User: What is the target, and where is its site?

Reply: It is a bacterial sugar 3,4-ketoisomerase QdtA cupin domain-containing protein, possibly one domain of it. The site is mostly loops and strands, mixing aromatic, proline and charged residues.

User: Here is the target: MTPSKKLDPKTVVQLPAPFRDDRGMIQNLVDLPLGSALVIHSKKGAVRGNHYHKTDFHYSWLHSGRMIYAHRPVGSTEAPQQWIITPGTLFYSPPMFEHVMVFTEDSVLFVVARNDRHAPDYEADIVRIPPMKVSPEQ

The starting nanobody, numbered sequentially like the target, is: QLQLVESGGGLVQAGGSLRLSCTASGSILAAGWFRQGPGKEREFVAVISWDGTFTYYVDSVKGRFTISRDNAKNTLYLQMNSLKSEDTAVYYCAAPNPKTGDGSIYWGKGTRVTVSS

Folding the sequences together gives this model.
Amino acid sequence: MTPSKKLDPKTVVQLPAPFRDDRGMIQNLVDLPLGSALVIHSKKGAVRGNHYHKTDFHYSWLHSGRMIYAHRPVGSTEAPQQWIITPGTLFYSPPMFEHVMVFTEDSVLFVVARNDRHAPDYEADIVRIPPMKVSPEQ
Amino acid sequence: QLQLVESGGGLVQAGGSLRLSCTASGSILAAGWFRQGPGKEREFVAVISWDGTFTYYVDSVKGRFTISRDNAKNTLYLQMNSLKSEDTAVYYCAAPNPKTGDGSIYWGKGTRVTVSS
């Protein structure tokens, strides 16, 4: 039995150098047990999230497009911290953080989650909040 | 309904260590530590997943603070090493209400940590 590896990710994950050869490249993203994976296609102007999870967390990888990711811990009254996400970026959404994704271009986002999206309690884990205010890009 | 009680705060010199505990009256899901410094709003410190396999920290405490849990005791811990004066705050534990459709957060009453220079 292999001991559990503790993870302490930053919001924007620093990825290792990809493996490259004359066939192309392999970019490692996430090395941990996961319950689900999905691909999100969002049109320019779409807003997703405006919720937090009680137990779940996500790693999200932007394949194409452009978005703003913003989050803050539950109970905060301050403006959320936000990032401009560009293709090739992997970012982390922890539990007990309110978060929102604002797509500024047509985008394709690959998401992996800890929890099984088909479990009966998946929706019980989501707490929806009023829309978060997100500052526009500069 | 869910009660959270923090302990382990105190006065410590800069560079020192403290270990905080938070005991819950029942099972907790994901859980976290927050802190409120003098004249400041409450800020996030650390969160841990329900099974303890994932943690997330505010940048200012990474490498110095370690969150952990003992689910058999319904207890959350925060090991604080290499303490700095800016770590002075009242520390709170927080846990979400486990009931479906209830978005409330339970907060403890807090434990005071003072770091002297």
């Amino acid at each position: 039995m292999t001991p559990s590896k503790k993870l302490d990710p930053k919001t924007v994950v620093q990825l290792p150098a990809p493996f490259r050869d004359d066939r192309g490249m392999i970019q490692n993203l996430v090395d941990l047990p996961l319950g689900s994976a999905l691909v999100i296609h969002s049109k320019k102007g779409a807003v997703r999230g405006n919720h937090y999870h009680k137990t779940d967390f996500h790693y999200s990888w932007l394949h194409s497009g452009r978005m703003i990711y913003a989050h803050r811990p539950v109970g905060s009254t301050e403006a959320p911290q936000q990032w401009i996400i560009t293709p090739g970026t992997l970012f982390y959404s922890p539990p007990m953080f309110e978060h929102v994704m604002v797509f500024t271009e047509d985008s394709v986002l690959f998401v992996v989650a800890r929890n099984d999206r088909h479990a009966p309690d998946y929706e019980a884990d989501i707490v929806r909040i009023p829309p978060m205010k997100v500052s526009p890009e500069q | 309904q869910l009660q959270l009680v923090e302990s382990g705060g105190g006065l410590v010199q800069a560079g020192g260590s403290l270990r905080l505990s938070c005991t819950a009256s029942g099972s907790i899901l994901a859980a976290g530590w927050f802190r409120q410094g003098p004249g400041k709003e409450r800020e996030f410190v650390a969160v841990i997943s329900w099974d303890g396999t994932f943690t997330y920290y505010v940048d200012s405490v990474k490498g110095r603070f370690t969150i952990s849990r003992d689910n058999a005791k319904n207890t959350l811990y925060l090991q604080m090493n290499s303490l700095k004066s800016e770590d002075t705050a009242v520390y709170y534990c927080a846990a979400p209400n486990p009931k479906t459709g209830d978005g409330s957060i339970y907060w403890g009453k807090g434990t005071r940590v003072t770091v002297s220079s």

Reply: This start has no reliable pose. All structures and effects here come from computation, not experiment.

User: How would you describe the impact of binder substitutions A to V at position 30 and T to D at 100?

Reply: The original contacts are unknown. Negative, the predictions say, with no pose to explain why.

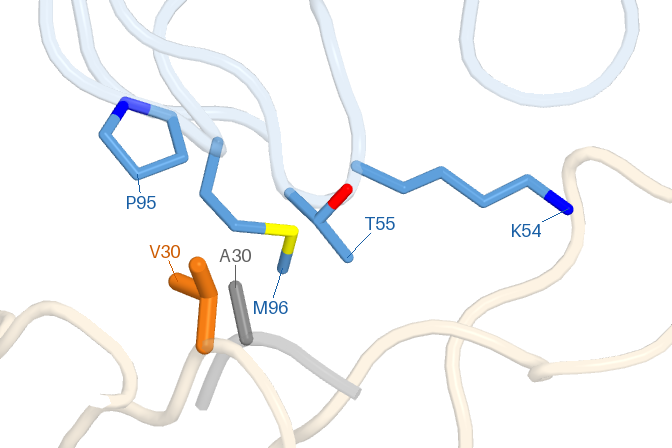
A to V at 30 (old side chain gray, new orange), with target K54, T55, P95 and M96 in blue. Throughout, dashed lines are the polar contacts of just the one model drawn; the discussion ignores those that don't recur across predictions.

User: Will T to S at position 53 and T to G at 100 let it engage more strongly?

Reply: Neither has known partners. No, less strongly than the start, by prediction; placement remains uncertain.

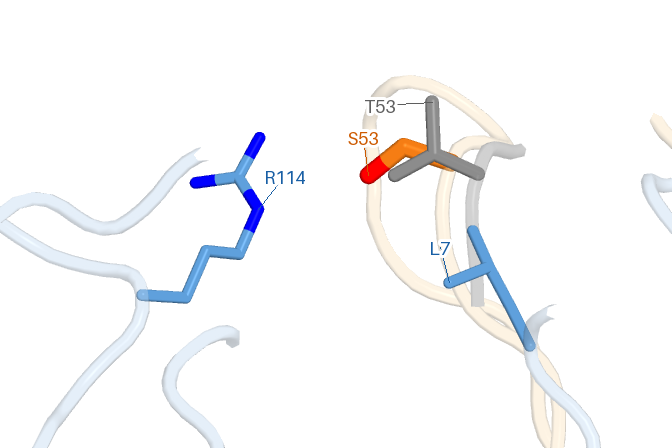
T to S at 53, with target L7 and R114.

User: With G to Y at position 32 and G to S at 103, does it hold on as well?

Reply: These glycines' contacts are also unknown. No, it is predicted to hold less well, still without a dependable pose.

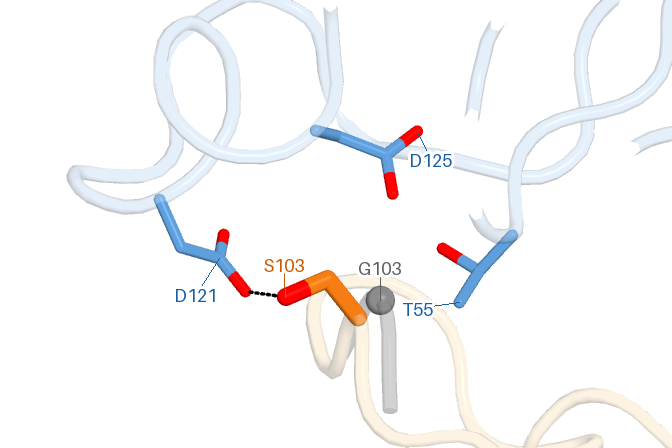
G to S at 103, old binder overlaid on the new pose, with target T55, D121 and D125.

User: Would F to I at position 54 and Y to L at 56 strengthen the grip?

Reply: Neither ring has established contacts. Yes, the predicted grip strengthens greatly, making this the running best. I54 rests against target F57, Y59 and Y92, and L56 against Y92, P94 and F97. Less bulk probably helps the pair fit this aromatic patch.

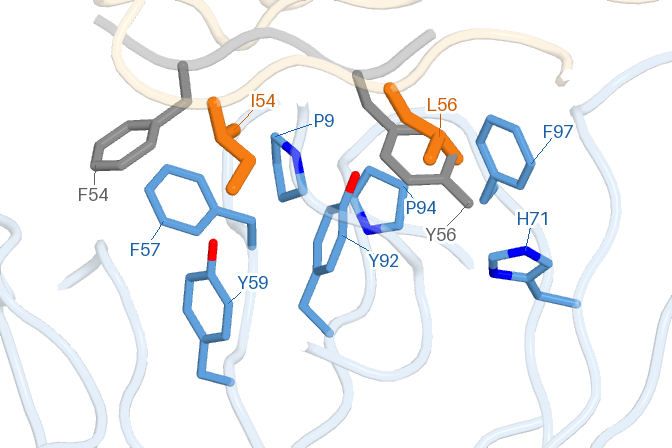
F to I at 54 and Y to L at 56, with target F57, Y59, Y92 and F97.

User: Classify the effect of L to T at position 29 and T to W at 55.

Reply: L29 touches target K54 and T55; the binder's own T55 backbone hydrogen-bonds to target Y92. Predicted binding is sharply decreased. The pose becomes uncertain, perhaps through lost leucine packing or tryptophan's bulk.

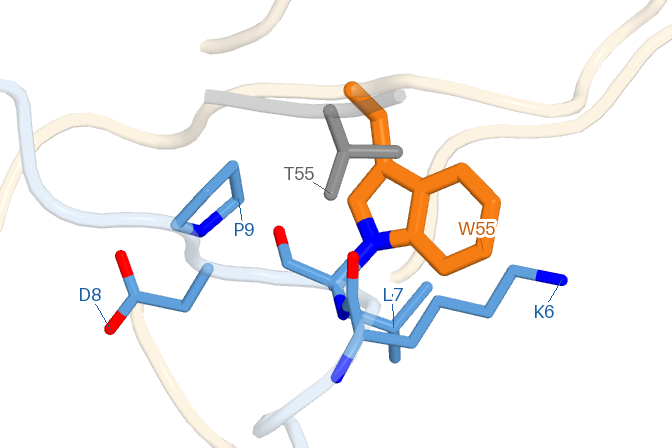
T to W at 55, with target K6, L7, D8 and P9.

User: Thinking about W to R at position 50 and I to V at 54. Worth it?

Reply: W50 meets target T55, and I54 the aromatic patch. Probably, yes: a gain is predicted, and both carry forward. R50 keeps the T55 contact, while V54 retains target F57 and Y92 without Y59. Valine may fit more easily, though arginine could also contribute.

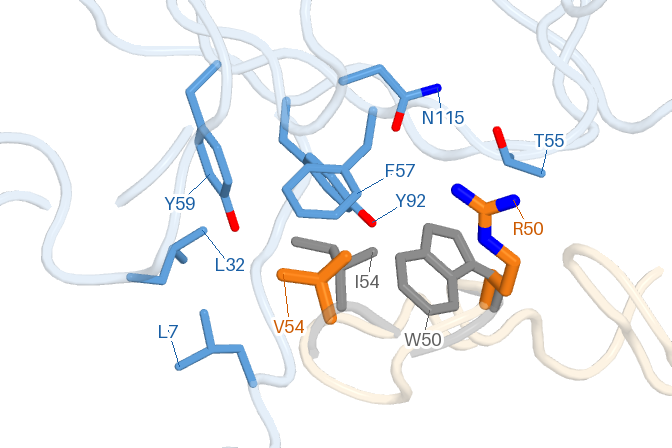
W to R at 50 and I to V at 54, with target T55, F57, Y59 and Y92.

User: What is the impact of A to V at position 30 with G to S at 103?

Reply: A30 pairs backbones with target K54 and touches P95 and M96; G103's backbone bonds to target Y52. Strongly negative, by prediction. No clear pose remains, suggesting little room at one or both positions.

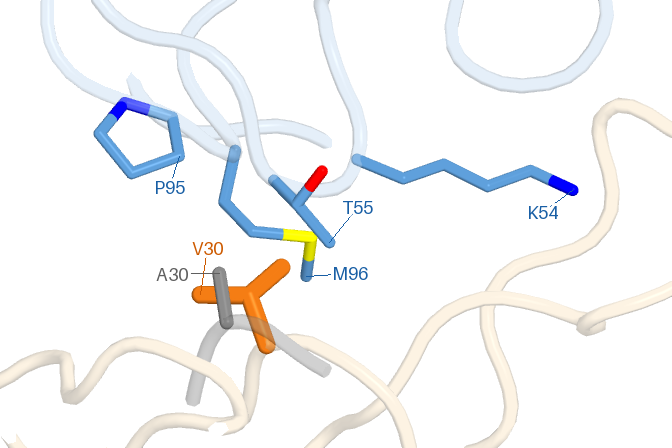
A to V at 30, with target K54, P95 and M96.

User: Will V to F at position 47 and P to W at 98 strengthen engagement?

Reply: V47 lies against target P95, M96 and F97; P98 grazes target K54. No, far weaker engagement is expected. Placement turns unreliable, possibly because large rings crowd the interface.

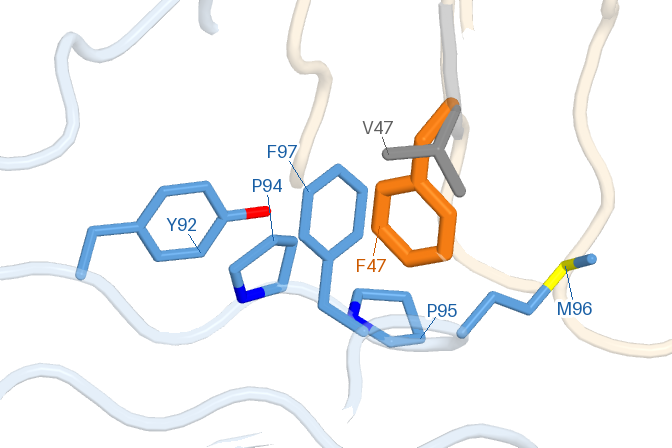
V to F at 47, overlaid on the earlier pose, with target P95, M96 and F97.

User: With P to E at position 96 and G to K at 103, does it hold as well?

Reply: P96 contacts target K54 and M96; G103 bonds to target Y52. No, the modelled hold is much poorer, with no settled pose. Long, charged side chains may not fit here.

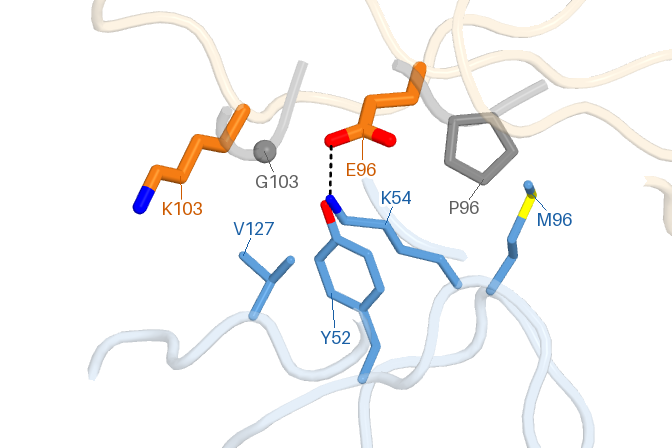
P to E at 96 and G to K at 103, with target Y52, K54 and M96.

User: Would S to T at position 49 and N to D at 97 tighten the grip?

Reply: S49 touches target F57; N97's backbone bonds to target K54. No, the predicted grip weakens greatly. The added methyl or charge might be responsible, but no trustworthy pose shows how.

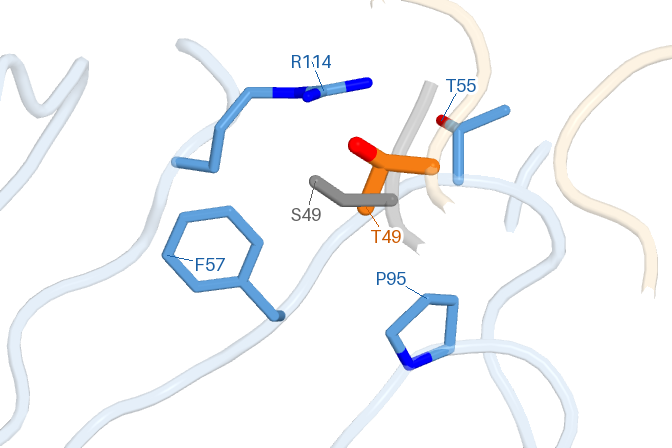
S to T at 49, with target T55, F57 and P95.

User: Classify R to G at position 50 with V to F at 54.

Reply: R50 leans on target T55, and V54 on F57 and Y92. Computed binding is greatly decreased, and the pose unresolved. Glycine offers no side chain for packing, and phenylalanine may overfill the patch.

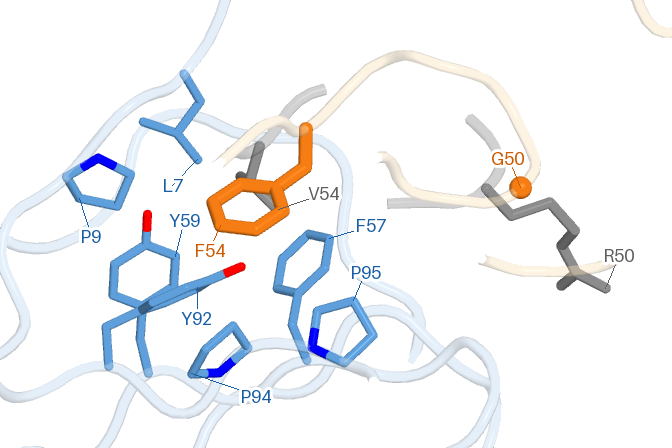
R to G at 50 and V to F at 54, with target F57, Y59 and Y92.

User: Are G to Y at position 52 and P to S at 96 worth it?

Reply: G52 brushes target K6; P96 meets target K54 and M96. Probably not; binding is predicted to fall steeply. Placement is unclear; glycine's flexibility or proline's rigidity may matter.

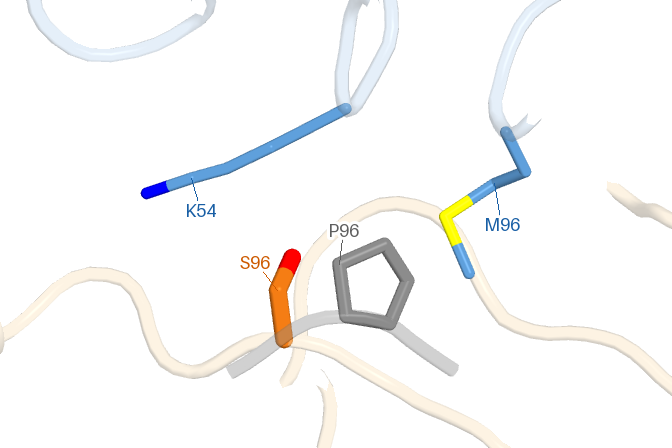
P to S at 96, with target K54 and M96.

User: How would you describe L to D at position 29 with V to F at 54?

Reply: L29 contacts target K54 and T55, and V54 the aromatic patch. Very negative, by prediction, with no reliable pose. Phenylalanine is again suspect, though aspartate also sacrifices nonpolar surface.

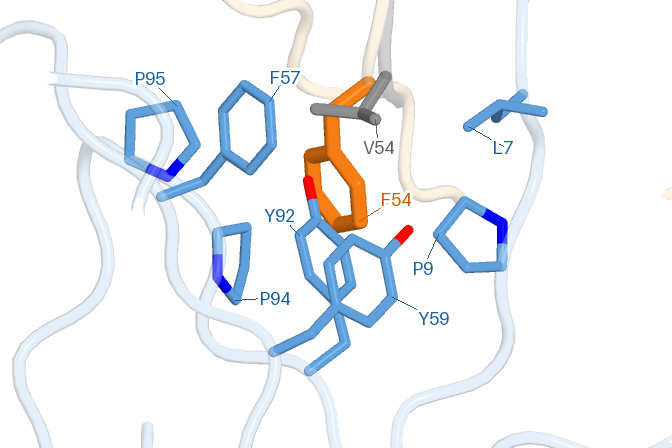
V to F at 54, overlaid on the earlier pose, with target F57, Y59 and Y92.

User: Will G to S at position 52 and V to I at 54 engage the target more strongly?

Reply: G52 skims target K6; V54 touches target F57 and Y92. No, less strongly in the model. S52 finds no steady partner, while I54 adds target L32 and Y59, so extra contacts need not mean a better fit.

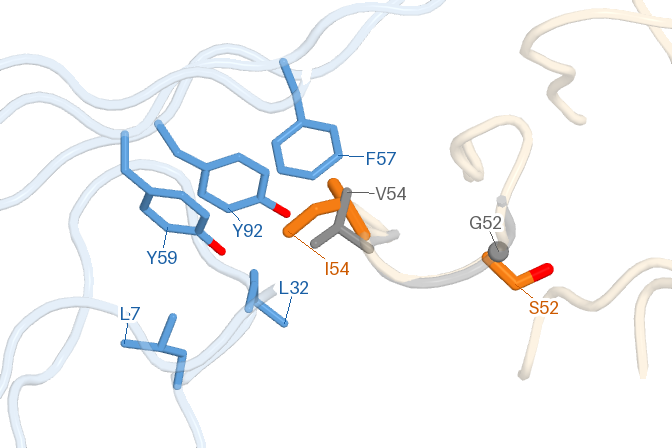
G to S at 52 and V to I at 54, with target L32, F57, Y59 and Y92.

User: Does the hold survive L to R at position 29 and R to Y at 50?

Reply: Both touch target T55, and L29 also K54. No, the expected hold is far weaker, and the pose uncertain. The target lysine might repel R29.

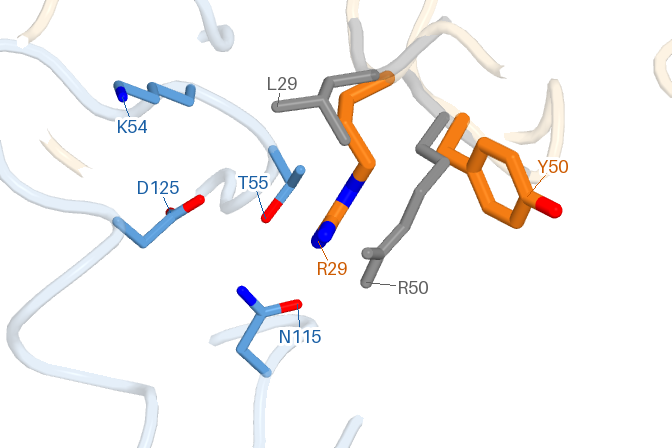
L to R at 29 and R to Y at 50, overlaid on the earlier pose, with target K54 and T55.

User: Would I to Y at position 48 and G to F at 103 strengthen the grip?

Reply: I48 just reaches target P95; G103 bonds to target Y52. No, predicted binding weakens greatly, leaving no clear pose. Every round replacing G103 loses, hinting that glycine suits it, though none isolates it.

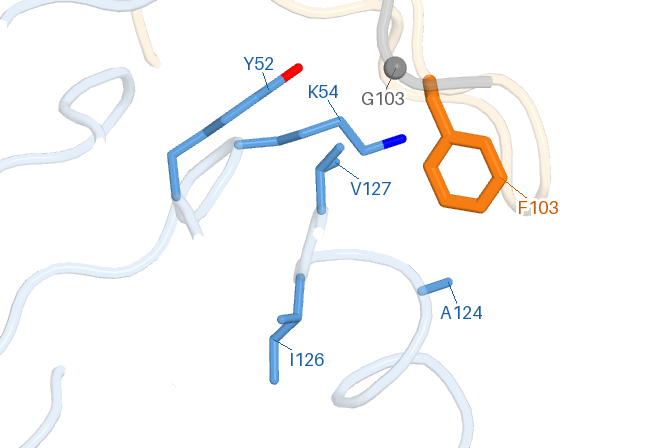
G to F at 103, with target Y52, K54 and V127.

User: Classify T to D at position 53 with L to Y at 56.

Reply: T53 grazes target K5, K6, L7 and F57; L56 rests on target P94 and F97. Predicted binding is increased, giving a new running best. D53 pairs backbones with target L7 and forms a salt bridge with R114. Y56 keeps leucine's partners, adds target K10, H71 and Y92, and hydrogen-bonds to T11 and H71.

Nearby, V54 gains target P9 and L32, and binder T55 bonds to target D8. Binder E41 and V47 lose target T77 and F97, respectively. Charge pairing and tyrosine's ring and hydroxyl plausibly outweigh those losses.

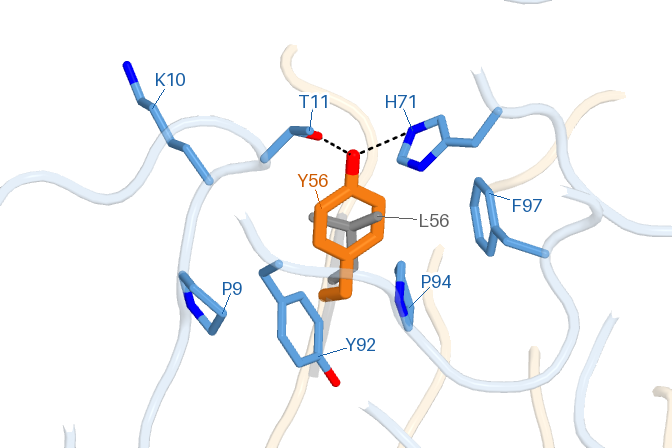
L to Y at 56, with target K10, T11, H71, Y92, P94 and F97.

User: Thinking about D to T at position 53 and D to I at 102. Worth it?

Reply: D53 holds target L7 and R114; D102's backbone bonds to target K54. Probably not; binding is predicted to fall. I102 keeps its backbone bond, but T53 only brushes target K6 and F57, and V54 loses target L7 and L32. Removing D53 seems the likelier cause.

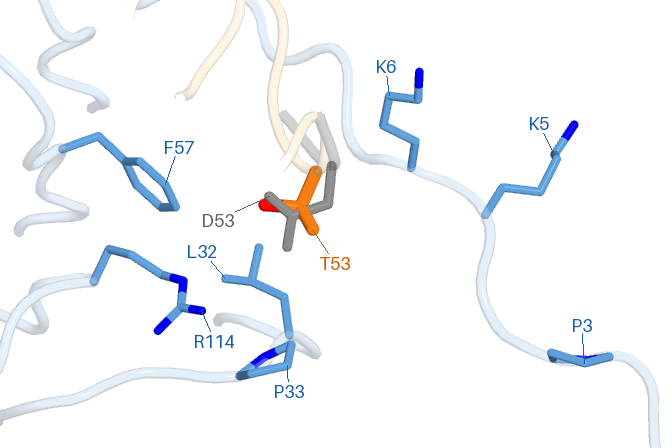
D to T at 53, with target K6, F57 and R114.

User: Which design ranks best overall?

Reply: The one from round 17, predicted to bind far better than the start. It carries R50, D53 and V54, with the original Y56 restored: QLQLVESGGGLVQAGGSLRLSCTASGSILAAGWFRQGPGKEREFVAVISRDGDVTYYVDSVKGRFTISRDNAKNTLYLQMNSLKSEDTAVYYCAAPNPKTGDGSIYWGKGTRVTVSS

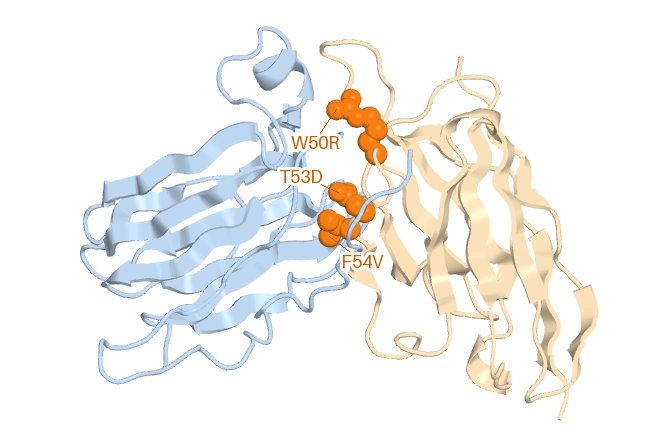
The final complex, target pale blue and binder pale orange, with side chains differing from the start as orange spheres.

User: What does this target want from a binder?

Reply: The predictions favor a compact hydrophobic residue at binder position 54 against target F57 and Y92, tyrosine at 56 reaching target T11 and H71, and aspartates at 51 and 53 beside target R114. Binder L29, R50 and P96 supply packing around target K54 and T55, while small A30 and G103 bond through their backbones to target K54 and Y52.

They disfavor phenylalanine at 54, larger residues at 30 or 103, and polar replacements for L29 or P96. Because substitutions come in pairs, each individual preference remains an inference.